Scientist: The target is a cytoplasmic protein from Enterococcus: MSIQECQQVIVSVEGKGDTKQHAFASALGDIQKKMMQESEVILRIEPVEVEVVKAVEKTYKERFLFFFFPRKRTSFHVVLEVTVNVTTLQANDVVFTQERTSDPDGVPIPVISKKIRT

The starting nanobody is: QVQLQESGGGLVQPGGSLRLSCAASGFDFEDYPMYWVRQAPEKGLEWVSTISAYRGRTYYKDSVKGRFTVSRDNAKNTLYLQMNSLKPEDAAQYYCAKNFVMINNRPVFNFSRGQGTQVTVSS

The two are predicted to dock like this:
């Protein structure tokens, strides 16, 4: 029986960068980080649609020592709504068999059991 | 910094209506999808409705489709839930939420919500 479940969710992510490409990459890279903050077993995170909610180019002058070398700096900021298909394993639905061992990663201690046949 | 405050709950008879409000502050409300979630006694959180930031698209849990309408007023930083034809199974504490994602009937990352507003449906 399959223990996989697929769900579609919408997430909001943000990104900033010194280029447009860096801003988008930052936002899209944050999707996996947001989804991995919980202790779920995630097989696949698949973005299927990206909508741009906000895209801003900010230009400001950066000053050194108050008055000497003004510089233009450009920063890009995006806010995205991303539709994502998430595939998870339902690990908590799996029944584990119990075995005794001297080491959790070691060889199980054999148990001799007899069945009574009728 | 994110602040959400729900209001408008109360006691209604089956078939009645309520309008919930959620006042939002501490973030650029218009840039984010917003969510209604609810929790009945001894039950987990249940997603009810979503309204997107992009074009204000609305999404509903199947059991409330046609009875509930989510809307937002970005000028007032306010989210609404109009609930019509209320049933006893709709009774719950209702929360508005930001950053809500639910996987396997559990929220999967920290989301912001308010204190909630109680909806009680009784004959």
């Amino acid at each position: 029986m399959s223990i996989q479940e697929c769900q579609q969710v919408i997430v909001s992510v943000e990104g900033k960068g010194d280029t447009k490409q860096h801003a988008f990459a930052s936002a899209l890279g944050d999707i996996q980080k947001k989804m991995m903050q919980e202790s779920e077993v995630i097989l696949r995170i698949e973005p299927v649609e990206v909508e741009v909610v906000k895209a801003v180019e900010k230009t400001y002058k950066e000053r050194f020592l108050f008055f000497f070398f003004p510089r233009k700096r450009t920063s890009f900021h995006v806010v995205l709504e991303v539709t994502v298909n998430v595939t998870t394993l339902q690990a908590n639905d799996v029944v584990f068999t119990q075995e005794r061992t001297s080491d959790p990663d070691g060889v199980p201690i054999p148990v001799i059991s007899k069945k009574i046949r009728t | 910094q994110v602040q959400l405050q729900e209001s408008g709950g109360g006691l209604v008879q089956p078939g009645g209506s309520l309008r919930l409000s959620c006042a939002a502050s501490g973030f650029d409300f218009e840039d984010y999808p917003m969510y209604w979630v609810r929790q009945a006694p001894e039950k987990g959180l249940e997603w009810v409705s979503t309204i997107s930031a992009y074009r204000g698209r609305t999404y509903y849990k199947d059991s409330v489709k046609g009875r509930f309408t989510v809307s937002r007023d970005n000028a007032k930083n306010t989210l609404y839930l109009q609930m019509n034809s209320l049933k006893p199974e709709d009774a719950a504490q209702y929360y508005c939420a930001k950053n809500f994602v639910m996987i396997n009937n559990r929220p999967v990352f920290n989301f912001s919500r308010g204190q909630g507003t109680q909806v009680t449906v009784s004959s």

Colleague: Every structure and binding outcome here is a prediction from a modeled interface, not a measurement.

Scientist: Is binding gained or reduced with I103Y in the binder's CDR3?

Colleague: Reduced, by prediction. I103 rests against target Q7 and V86, and an aromatic ring may fit poorly there. The variant has no reliable pose to confirm that, and the starting design remains the current lead.

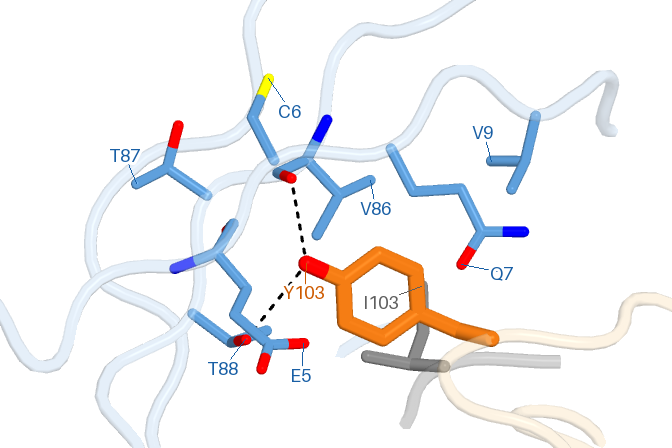
I103Y near target Q7, V9 and V86, with the old side chain gray, the new one orange and target residues blue. Each close-up shows one of several predicted models, with close polar atoms joined by dashes; the description keeps to bonds found in a majority of the models.

Scientist: Does I103W retain, exceed or fall short of the current lead's binding?

Colleague: It is predicted to fall far short. Its placement is uncertain, but tryptophan is bulkier than tyrosine and fares worse, suggesting limited room beside target Q7 and V86.

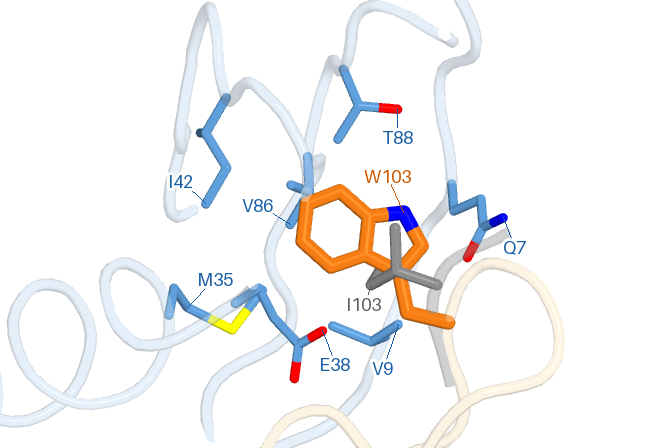
I103W near target Q7, V9 and V86.

Scientist: Would D31P, in CDR1, outcompete the current lead?

Colleague: No, it is expected to lose badly. D31 lies against target K54 and forms a salt bridge with it. No dependable pose emerges, but proline removes the charge and may also distort the loop.

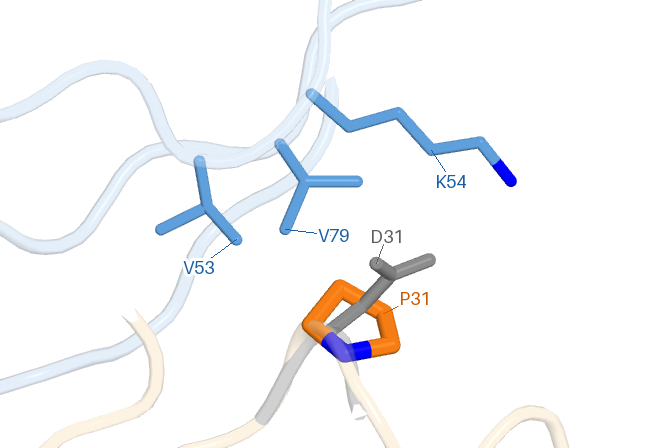
D31P laid onto the earlier design's pose, near target V53, K54 and V79.

Scientist: How do you rate Y59V in CDR2 together with I103N for affinity?

Colleague: Strongly negative, by prediction, with no settled pose. Y59 covers target I10, which valine may be too short to reach, while asparagine puts a polar group where isoleucine meets target V86. Either substitution could be responsible.

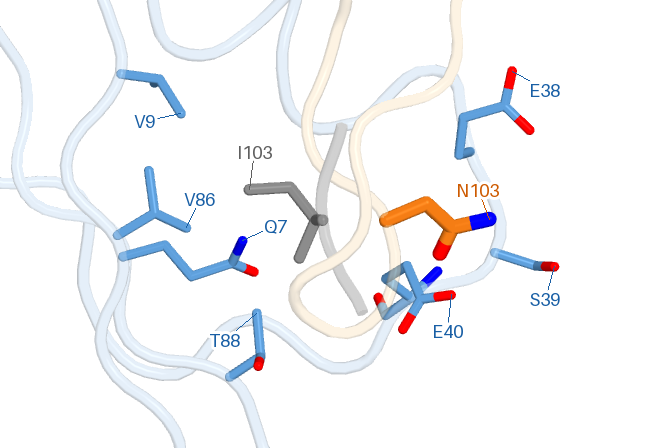
I103N laid onto the earlier design's pose, near target Q7, V9 and V86.

Scientist: Is Y54R in CDR2, with N99V in CDR3, expected to enhance or reduce affinity?

Colleague: It is expected to reduce it sharply. Y54 leans on target E51 and has a backbone hydrogen bond to target E81, whereas N99 has no consistent partner. Losing the ring may matter, but the new pose is unresolved and the effects can't be separated.

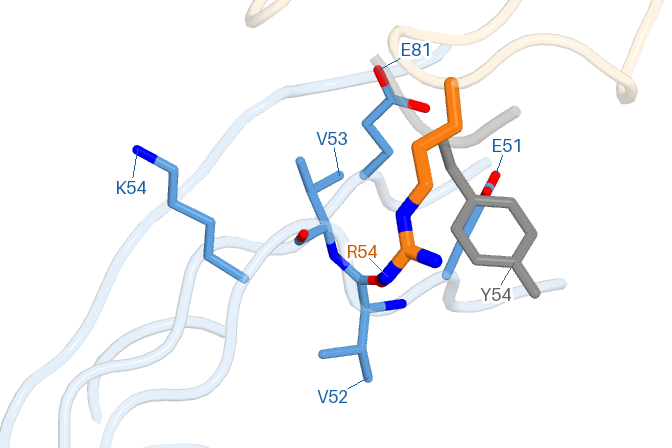
Y54R near target E51, V53 and E81.

Scientist: Is binding gained or reduced with P33K in CDR1 plus I103H?

Colleague: Greatly reduced, the prediction says. P33 sits against target S12 and E81, and I103 against target Q7 and V86. Both substitutions make a nonpolar contact residue more polar, which may spoil the packing, though no trustworthy pose shows which matters.

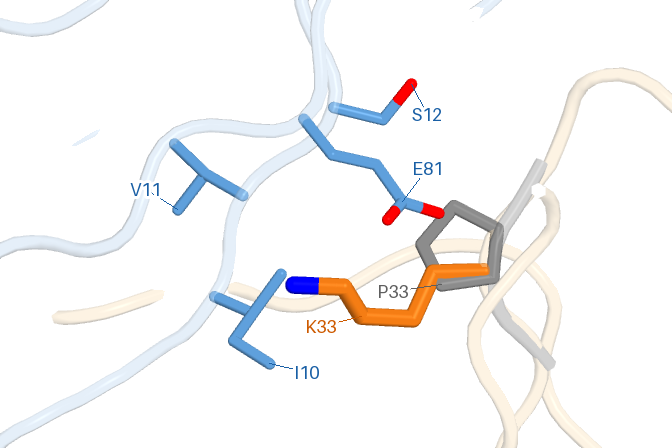
P33K laid onto the earlier design's pose, near target I10, S12 and E81.

Scientist: Does N99W alone retain, exceed or fall short of the current lead's binding?

Colleague: Its computed binding falls far short. N99 has no stable contact to lose, and the variant can't be placed with confidence. Tryptophan may crowd the interface or reshape CDR3.

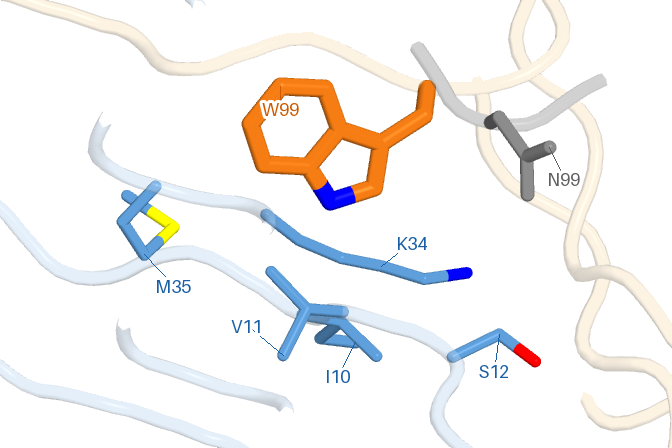
N99W near target V11, S12 and K34.

Scientist: Would V108K, in CDR3, outcompete the current lead?

Colleague: Plausibly not; they are predicted to be evenly matched. Valine touches target E38. Lysine keeps that contact and adds packing and a salt bridge with target E40. Water may compete with that pairing enough to cancel its benefit. V108 stays.

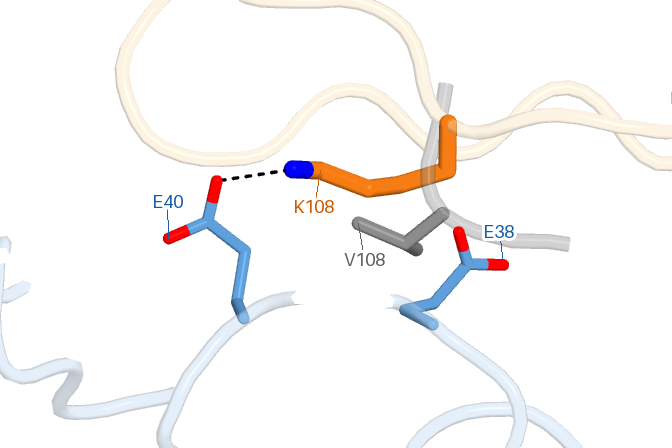
V108K near target E38 and E40.

Scientist: Rate A53K, in CDR2, as positive, negative or null for affinity.

Colleague: Most likely very negative, as modeled. A53 tucks against target V53, with a backbone hydrogen bond to target E81. The variant's pose is unclear, but lysine may be too long for such a close approach.

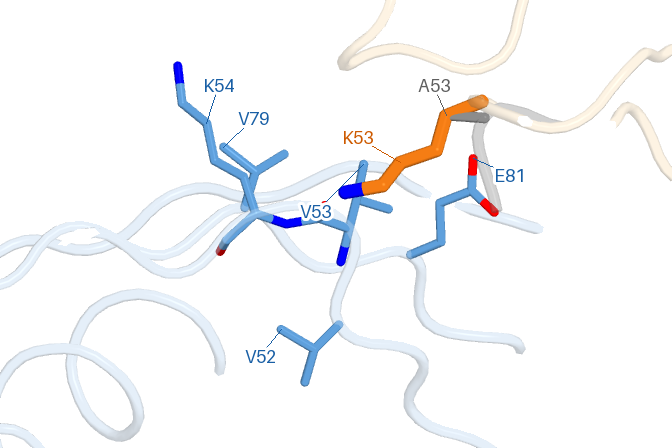
A53K laid onto the earlier design's pose, near target V53, K54 and E81.

Scientist: Should Y54N, with V101F in CDR3, enhance or reduce affinity?

Colleague: The pair is expected to reduce it. It removes the ring beside target E51 and enlarges the residue resting on target V9. Lost packing or crowding could explain this, but there is no reliable pose to decide between them.

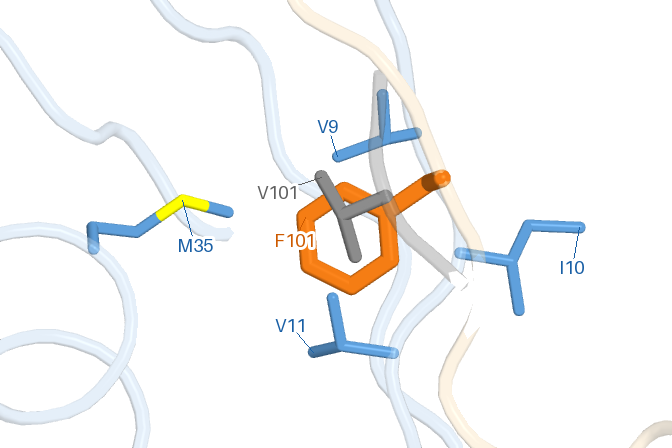
V101F near target V9, V11 and M35.

Scientist: Is binding gained or reduced with S52T in CDR2?

Colleague: Gained, by prediction, so this variant becomes the current lead. Serine only grazes target E81, and threonine also brushes target I10. The added methyl may fill a small gap or steady the loop, though such faint contacts don't fully explain the gain.

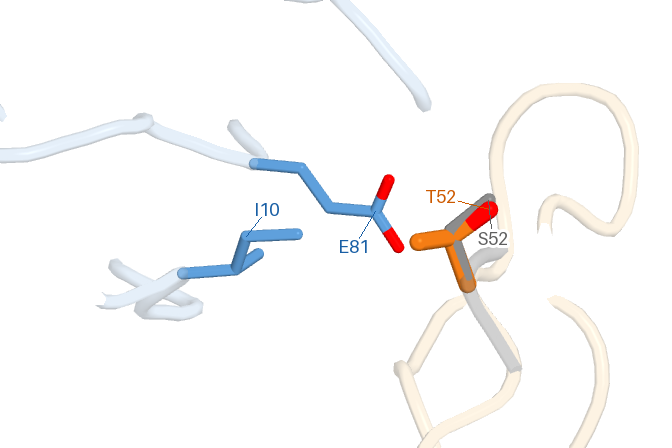
S52T near target I10 and E81.

Scientist: Does adding R57K in CDR2 and V108L retain, exceed or fall short of that binding?

Colleague: It is predicted to retain it. R57's salt bridge with target E49 fades to a light touch, while leucine settles against target M35 and E38, where valine makes only glancing contacts in the current lead. Binder R106 gains a salt bridge with target E38, and binder F109 loses its packing on target M35. These changes may cancel, and neither substitution is kept.

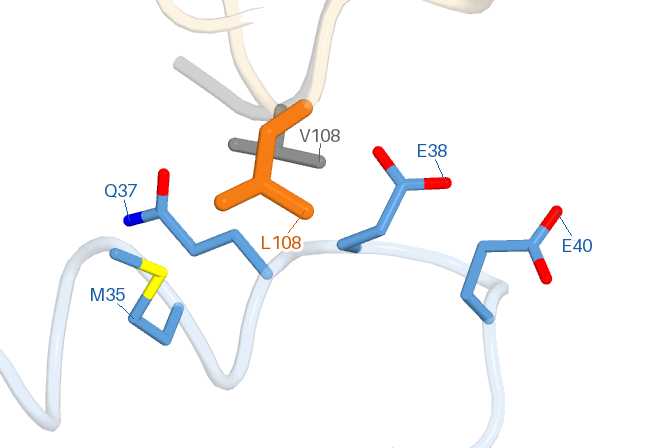
V108L near target M35, E38 and E40.

Scientist: Would Y32M in CDR1, with Y54N, outcompete the current lead?

Colleague: No, it is expected to lose. Y32 packs against and hydrogen-bonds to target E14, whereas methionine meets target S12. N54 keeps the backbone bond to target E81 but trades packing on target E51 for a hydrogen bond. Every variant replacing Y54 fares worse, hinting that its ring matters, although none changes it alone.

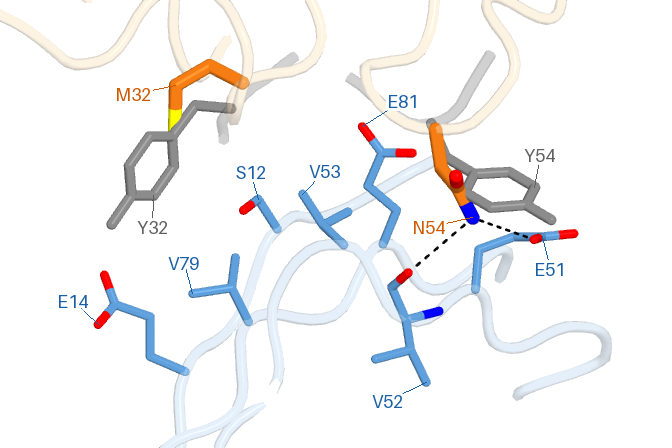
Y54N and Y32M near target S12, E14, E51 and E81.

Scientist: How do you rate Y32N by itself for affinity?

Colleague: Null, most likely, in the prediction, so it isn't carried forward. Asparagine gives up the contacts with target E14 and only skims target S12 and E81. That suggests the tyrosine's hydrogen bond is dispensable.

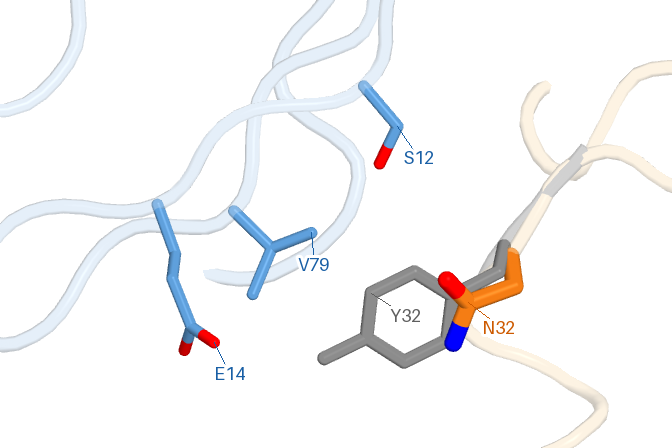
Y32N near target S12, E14 and V79.

Scientist: Is P33M expected to enhance or reduce affinity?

Colleague: It is expected to enhance it, and it joins S52T in the current lead. Methionine keeps proline's contacts with target S12 and E81 and extends to target I10. That hydrophobic reach may outweigh the loss of binder R57's salt bridge with target E49 and binder M102's backbone hydrogen bond to target Q7. Lysine is also long, but it is charged, and its poor result is entangled with I103H.

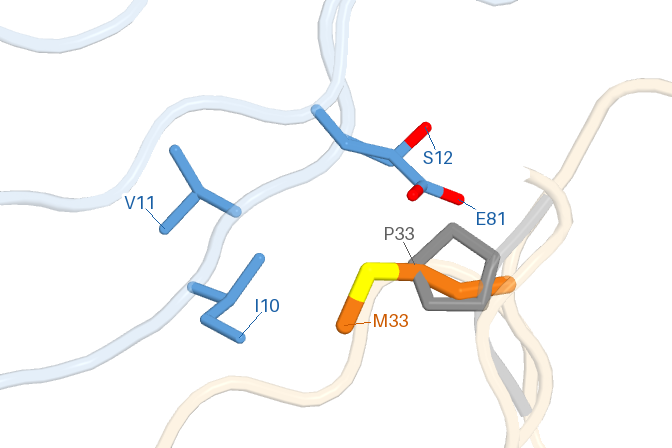
P33M near target I10, S12 and E81.

Scientist: Is binding gained or reduced with Y32F and N99D together?

Colleague: Gained, as computed, and both are kept. Phenylalanine lacks the hydroxyl for bonding to target E14 and rests on target V79 instead. D99 grazes target S12, as asparagine does, and now also target K34, whose positive charge may suit it. Binder M33 gains a backbone hydrogen bond to target S12, while binder V108 loses its packing on target E38. Neither substitution can take the credit alone.

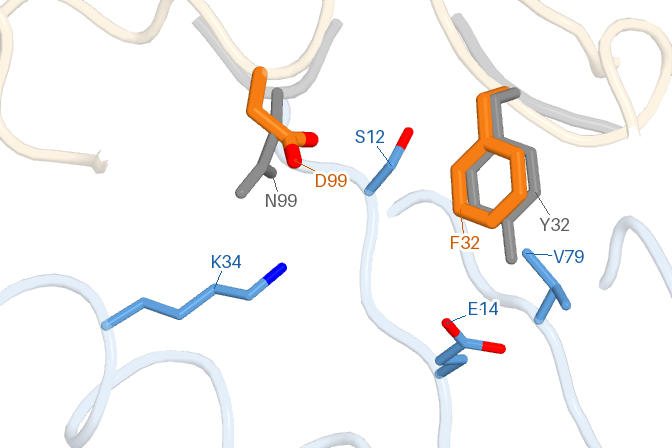
Y32F and N99D near target S12, E14, K34 and V79.

Scientist: Which design ranks best overall?

Colleague: The one carrying Y32F, P33M, S52T and N99D. Its predicted binding ranks far above the start's, with moderate confidence in the modeled interface. Its sequence is: QVQLQESGGGLVQPGGSLRLSCAASGFDFEDFMMYWVRQAPEKGLEWVSTITAYRGRTYYKDSVKGRFTVSRDNAKNTLYLQMNSLKPEDAAQYYCAKDFVMINNRPVFNFSRGQGTQVTVSS

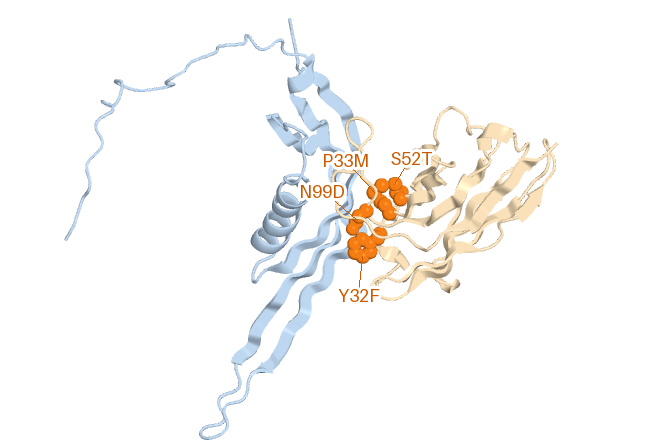
The final complex, with the target pale blue, the binder pale orange and the side chains that differ from the start as orange spheres.

Scientist: What does this target want from a binder?

Colleague: The predictions favor closely fitted, largely nonpolar packing across its strands. In CDR1, F32 covers target V79 and M33 reaches target I10 and V11. In CDR2, small T52 and A53 sit against target E81 and V53, while aromatic Y54 and Y59 meet target E51 and I10. In CDR3, branched V101 and I103 cover target V9, V11 and V86, and F109 extends to the target's helix at K34 and M35.

Polar contacts complete the modeled interface: acidic D28 and D31 pair with target K54, and binder N104 hydrogen-bonds to target Q7, E40 and T88. Binder positions 32 and 108 tolerate some variety, and an added salt bridge at 108 brings no predicted gain.

The predictions disfavor large aromatics at binder positions 99 and 103, lysine at 53 and proline at 31. More tentatively, because the evidence comes from paired substitutions, they favor keeping the rings at 54 and 59 and a compact side chain at 101.